Edits to a minibinder against an HD domain-containing protein

The target is an HD domain-containing protein, shown here as a chain that may be only one domain of it. Its site is largely helical, with aliphatic and aromatic side chains lying among charged ones. The binder was a 63-residue miniprotein that presented a helix, strands and loops to this site.

Target sequence: MNKHAEVRERIMAAKLTEYLGVIMPWLDDIGYFTAPSSHRYHGAYYGGNCEHSLAVCDKLVWLTKRLDLKWTLPRSPYIVGLFHDLCKCDAYVKTEEGFDYNPDMLITGHGEKSVMLLSNVLTLTEEEILCIRYHMGAYEQSDWHEFDLAIKKYPNVLFTHTADMLASKLEV

Starting binder sequence: MPKGFKVVEEKIGEDVESAEEFFIKLLKEIKKSKKYDLAEMFQWVEVLEDGKIYVKFLERIKK

Co-folded model of the target and the binder:
Amino acid sequence: MNKHAEVRERIMAAKLTEYLGVIMPWLDDIGYFTAPSSHRYHGAYYGGNCEHSLAVCDKLVWLTKRLDLKWTLPRSPYIVGLFHDLCKCDAYVKTEEGFDYNPDMLITGHGEKSVMLLSNVLTLTEEEILCIRYHMGAYEQSDWHEFDLAIKKYPNVLFTHTADMLASKLEV
Amino acid sequence: MPKGFKVVEEKIGEDVESAEEFFIKLLKEIKKSKKYDLAEMFQWVEVLEDGKIYVKFLERIKK
């Protein structure tokens, strides 16, 4: 099964085909296709983060169509879905019993780290930045005031969290 | 389920053909009602062991 092809297809659907030569090697370099999504929970296996990100991308595209969601750019649901969780690409190391947190991480964080990483290859809109930054939504509430402001300005911040929840709860 | 929210609407789908279609139908009904502000509404889905789909709509508990 070739996750590279699945990611390439979605980048092409986002009308970013000319960027494949930059994005795909970069994803390989950061460990996108091998990283787990957690050390103990859902996605705690090689490639789990990529699999979850593909599912989130598909749910967000589906929500966009079904709810007629309006995005600043038509690429955005693909970009947000595929890359919302880049922070996990170096978050874990394999051990005898599974995965543990990587003690050698130079940049920590979740959504903000993912935005920093993605900004190396794409110039992001404010909507894309906020969707990625706040994708943890109700799971993390240190910034509730800012989260409420972001959703008010860009309702797709909320639907990005919805897509993440649906992918986690409804995946086959 | 996230802490700090209260359930304001909930439905259970028995023998539904598609969890996603059940969810989106309910979400559209909630949006059309205009009873809730999008910025105040959170959605939560669970697939129960017997295959039933439990959908909750949540509001944040204000301090």

All structures and binding outcomes below were computed, and none was measured. Each variant was made from the template, the best design up to that point, and compared with it. Edits always refer to binder residues.

1. I24L, A39P and M41Q together gave a large predicted loss. In the template, I24 on the binder's helix rested against target W62, R66 and L67, while loop residue A39 grazed target I151 and strand residue M41 grazed target L158. The variant could not be placed reliably on the target, so its contacts were unknown and no single edit could be blamed.

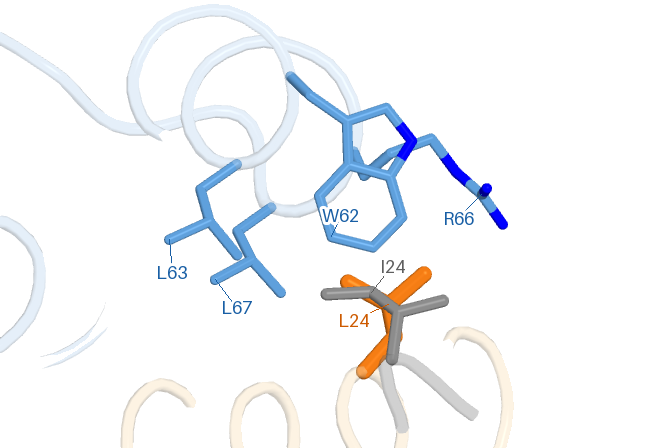
I24L beside target W62, L63, R66 and L67, with the old side chain in gray, the new one in orange and target residues in blue. These views use one predicted model apiece and draw its polar contacts as dashes; the text counts only contacts that most of the models share.

2. With F22Y and I24V, computed binding fell sharply. Helix position 22 had no stable target contact with either ring. Valine, one carbon shorter than isoleucine, kept target W62 and R66 but no longer reached L67. This suggested that position 24 needed the extra length, although contacts also moved elsewhere and F22Y could have affected the binder's own fold.

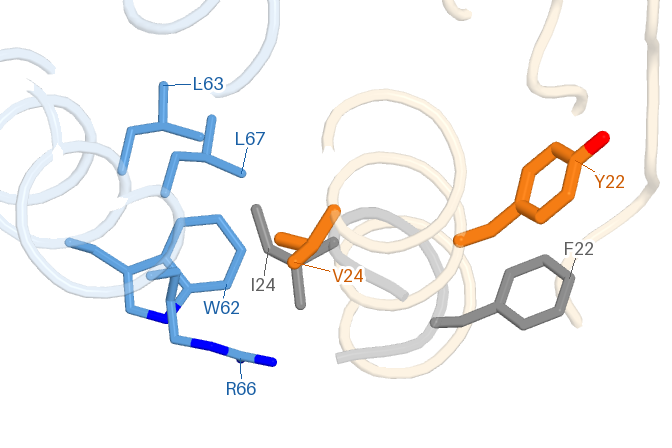
I24V and F22Y, with target W62, L63, R66 and L67.

3. The variant carrying A19M, K31E and Q43N ranked far worse. On the binder's helix, A19 had sat against target L170 and K31 had brushed target L67; Q43, on the second strand, had hydrogen-bonded to target T162. The edits added bulk, reversed a charge and shortened an amide, but without a dependable model of the complex their effects could not be separated.

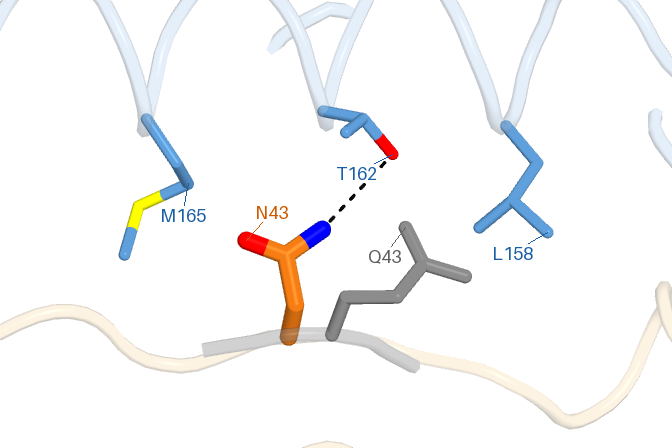
Q43N, with target L158, T162 and M165.

4. Combining I24V, L27I and R60A was predicted to be severely damaging. Binder I24 and L27 had both met target L67, and R60, on the third strand, had lain against target W144 and formed a salt bridge with target D148. Alanine could not supply that charge pair. The variant's binding mode was uncertain, leaving the cause unresolved.

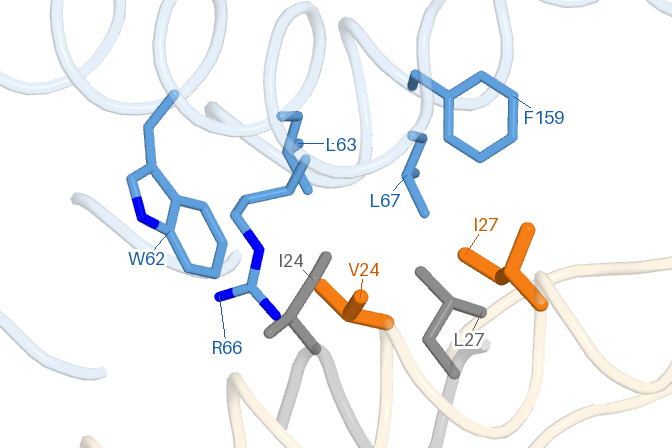
I24V and L27I, with target W62, L63, R66, L67 and F159.

5. Predicted binding was greatly reduced by F5W with I24V. F5, on the binder's first strand, had contacted target A138 and W144, and tryptophan brought a larger ring to that spot. No trustworthy placement emerged. Every variant with I24V had fared badly, which cast suspicion on that edit, though it was never tested alone.

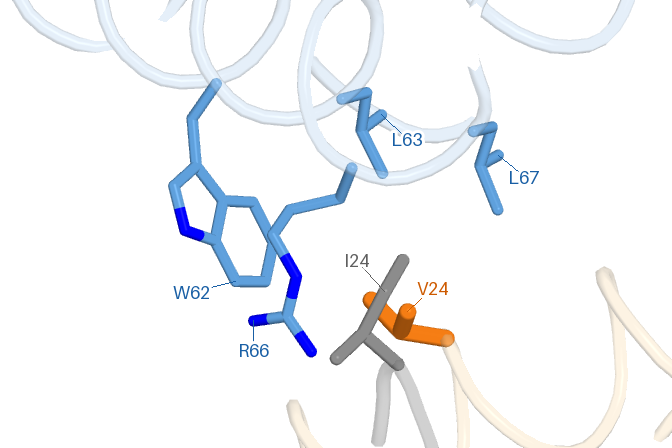
I24V, with target W62, L63, R66 and L67.

6. K31M and M41I together gave a predicted gain. Where the helix lysine had only skimmed target L67, methionine settled against it. Position 41 touched target L158 lightly both before and after. An uncharged, flexible chain beside a leucine was the likelier source of the gain, but the edits were not separated. Both were carried into the new template.

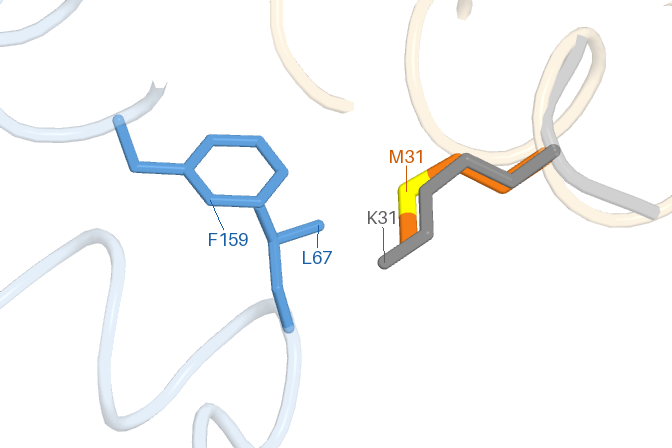
K31M, with target L67 and F159.

7. Computed binding went down with E20L and K52R. E20, on the binder's helix, had contacted target K59, W62 and L170, forming a salt bridge with K59. Leucine gave up K59, kept the other two and added target L166. Strand position 52 made no lasting contact either way. The lost charge pair may have mattered, as may the contacts that binder P2 and F5 lost with target A138.

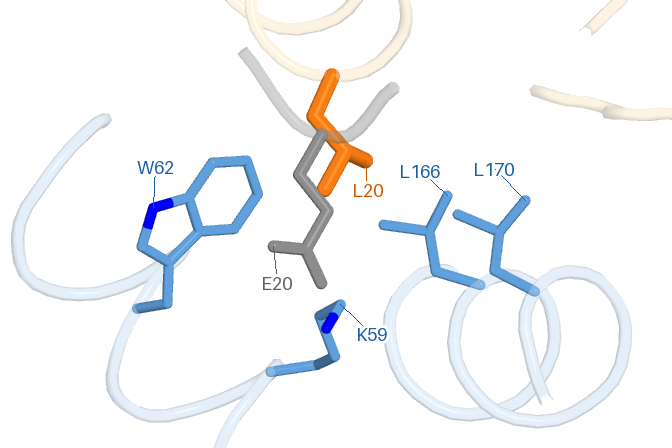
E20L, with target K59, W62, L166 and L170.

8. F42A and W44E, both on the second strand, were predicted to be damaging. The F42 ring had nestled among target A138, F147, L158 and H161, whereas alanine held no stable contact. W44 had lain against target Y139 and K169; glutamate only brushed Y139 and M165 and formed no salt bridge. Removing two aromatic rings probably cost nonpolar packing.

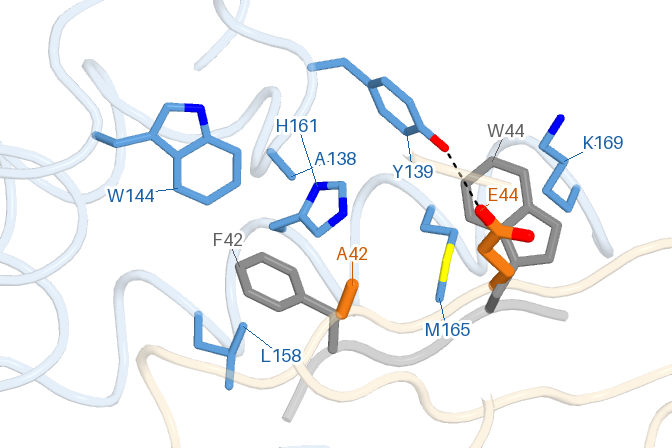
F42A and W44E, with target A138, Y139, W144, L158, H161, M165 and K169.

9. A large predicted loss followed M31V, A39E and W44F. In the template, M31 met target L67, A39 met target I151, and W44 met target Y139 and K169. The edits shortened two side chains and put a charge near an isoleucine. Any of these might have hurt, but the modelled complex was too uncertain to tell.

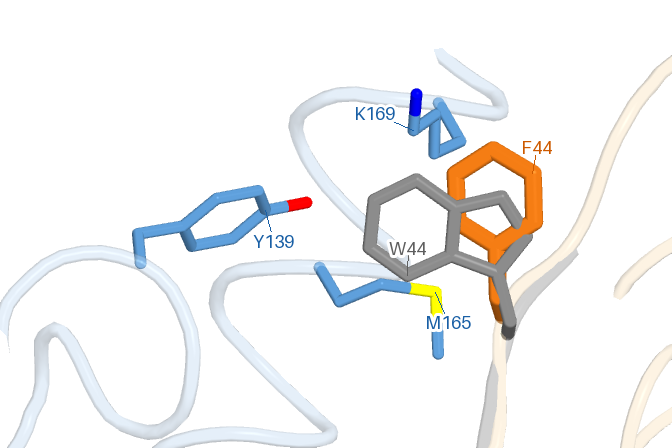
W44F laid onto the earlier design's pose, with target Y139, M165 and K169.

10. With E20D, I24K and F42Y, the design ranked much worse. Aspartate shortened the acid that had paired with target K59, lysine put a positive charge where I24 had met target W62, R66 and L67, and tyrosine added a hydroxyl to the ring beside target F147 and L158. These were plausible liabilities only, since the variant found no reliable position.

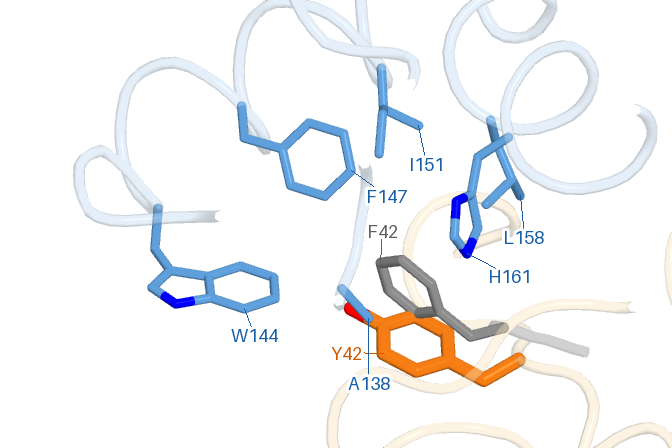
F42Y laid onto the earlier design's pose, with target A138, W144, F147, I151, L158 and H161.

11. E20L paired with V45K greatly reduced predicted binding. L20 touched target W62 and L170, without the salt bridge to K59. Strand residue V45 had rested on target M165 and L170, but lysine made no stable contact, and the binder shifted on the target. Because E20L had cost less in variant 7, a charge facing this nonpolar patch was the likelier culprit.

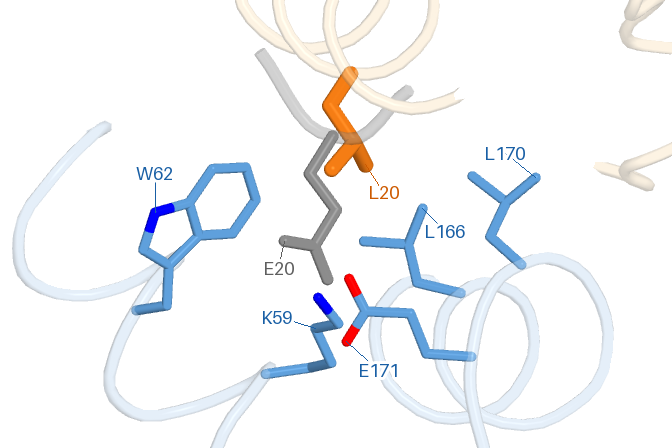
E20L, with target K59, W62, L166, L170 and E171.

12. Computed binding dropped steeply with A19L and F42V. Position 19 kept its contact with target L170. V42 lost target F147 and only grazed A138, L158 and H161, while binder W44 lost target K169. Valine apparently underfilled the ring's space, though size alone did not explain why this variant lost more than the one carrying F42A.

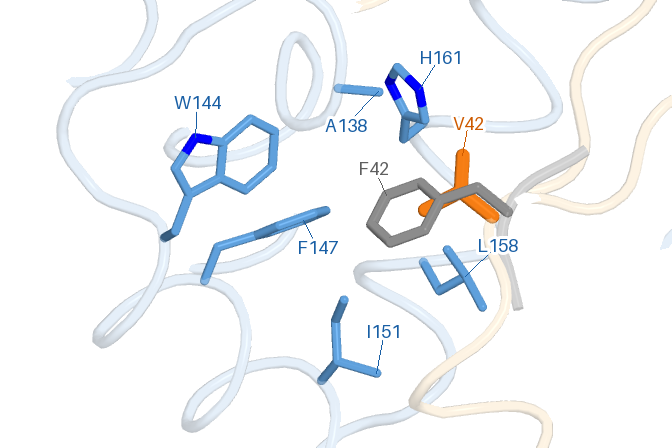
F42V, with target A138, W144, F147, I151, L158 and H161.

13. E40Y, Q43P and W44D were predicted to be tolerated, ranking about level with the template. Loop position 40 exchanged a light touch on target K152 for one on target D148. Proline replaced the hydrogen bond to target T162 with packing against it. D44 hydrogen-bonded to target Y139 and formed a salt bridge with target K169, which may have compensated for the missing tryptophan ring. The template was kept.

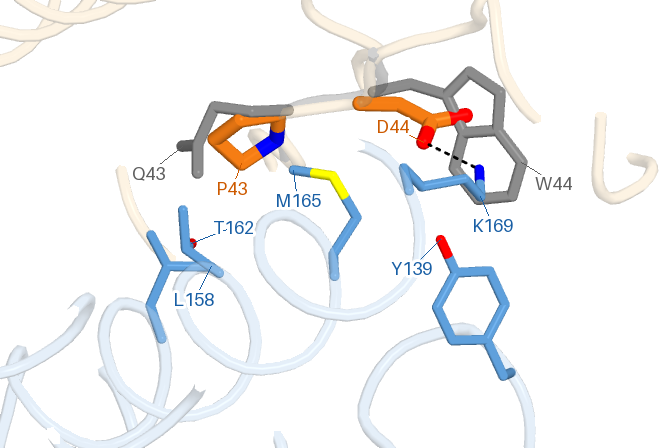
W44D and Q43P, with target Y139, L158, T162, M165 and K169.

14. Predicted binding was improved by E20L, F23L and Q43P. L20 traded the salt bridge with target K59 for nonpolar contact with W62, L166 and L170. Helix residue F23 had leaned on target T162 and L166, whereas leucine only skimmed L166, and P43 sat against T162. Binder L27 and M31 also reached target F159, but they had done so in variants that did not improve. Since E20L and Q43P had appeared before without a gain, F23L or the combination may have helped the helix to seat. All three edits entered the template.

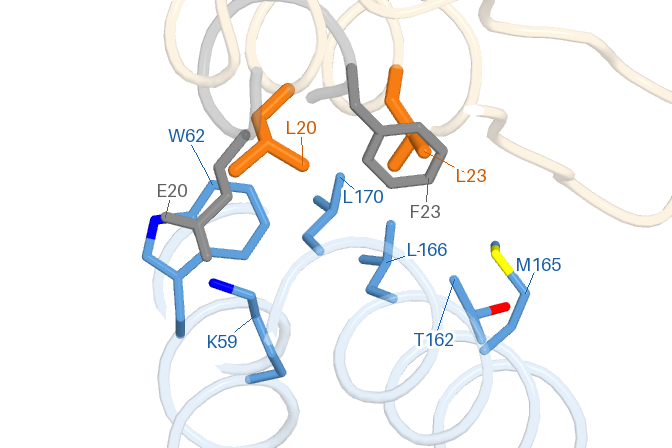
E20L and F23L, with target K59, W62, T162, M165, L166 and L170.

15. The variant with F5W, E14D and V45A ranked worse. W5 kept target W144 and exchanged A138 for Y139, while loop position 14 stayed without a stable contact. V45, which in this template met target L166, K169 and L170, kept only L170 as alanine. Thinner packing there could account for the loss, although F5W may have contributed.

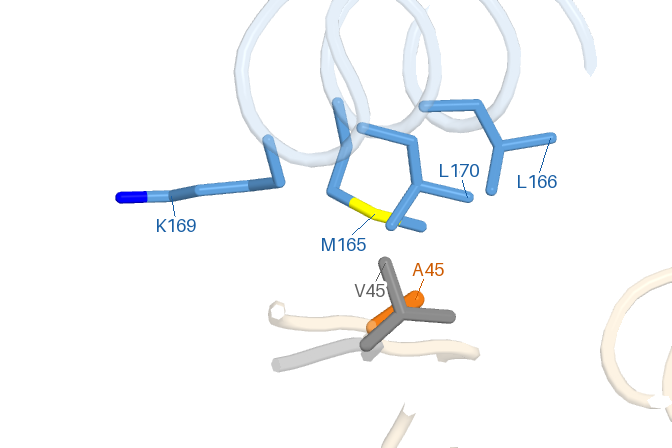
V45A, with target M165, L166, K169 and L170.

16. V45W and R60H together were predicted to be highly damaging. W45 contacted target M165, L166 and L170 but not K169, and binder L20 lost target L170, suggesting that the large ring crowded the patch they shared. H60 gave up the arginine's contact with target W144 and only grazed D148. Either edit could have driven the loss.

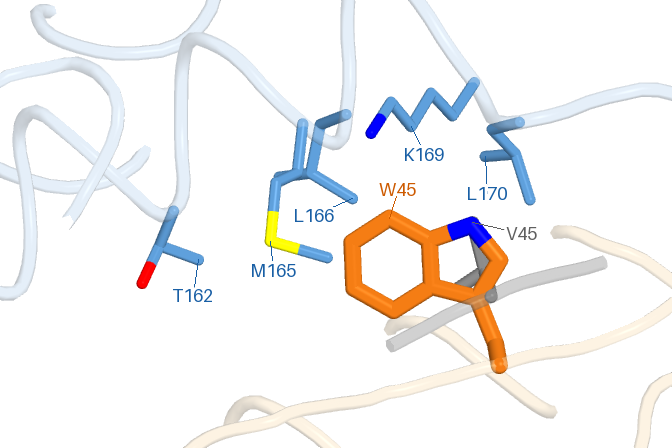
V45W, with target T162, M165, L166, K169 and L170.

The best design was variant 14, which carried E20L, F23L, K31M, M41I and Q43P. It ranked far better than the start in predicted binding, and its interface was modelled with confidence.

Final binder sequence: MPKGFKVVEEKIGEDVESALEFLIKLLKEIMKSKKYDLAEIFPWVEVLEDGKIYVKFLERIKK

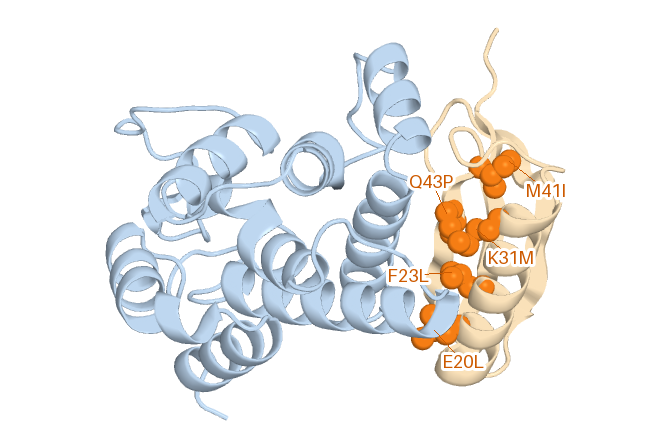
The whole final complex, with the target in pale blue, the binder in pale orange and side chains that differ from the start as orange spheres.

For this target, the predictions favored a largely nonpolar face on the binder's helix: isoleucine at 24 against target W62, R66 and L67, with leucine at 27 and methionine at 31 covering target L67 and F159. Binder E21 supplied a salt bridge to target R66. Leucine at 20, against target W62, L166 and L170, was favored only in the company of L23 and P43.

On the strands, they favored phenylalanine at 42 among target A138, W144, F147 and L158, and a modest nonpolar side chain, valine, at 45 against target L166, K169 and L170. Binder F5 and R60 both met target W144. Position 44 appeared more flexible, engaging target Y139 and K169 through either tryptophan packing or aspartate's polar bonds.

The predictions argued against replacing I24 or F42, putting a charged, very small or bulky side chain at 45, and giving up F5 or R60. Every variant contained several edits, so these preferences were inferred from combinations.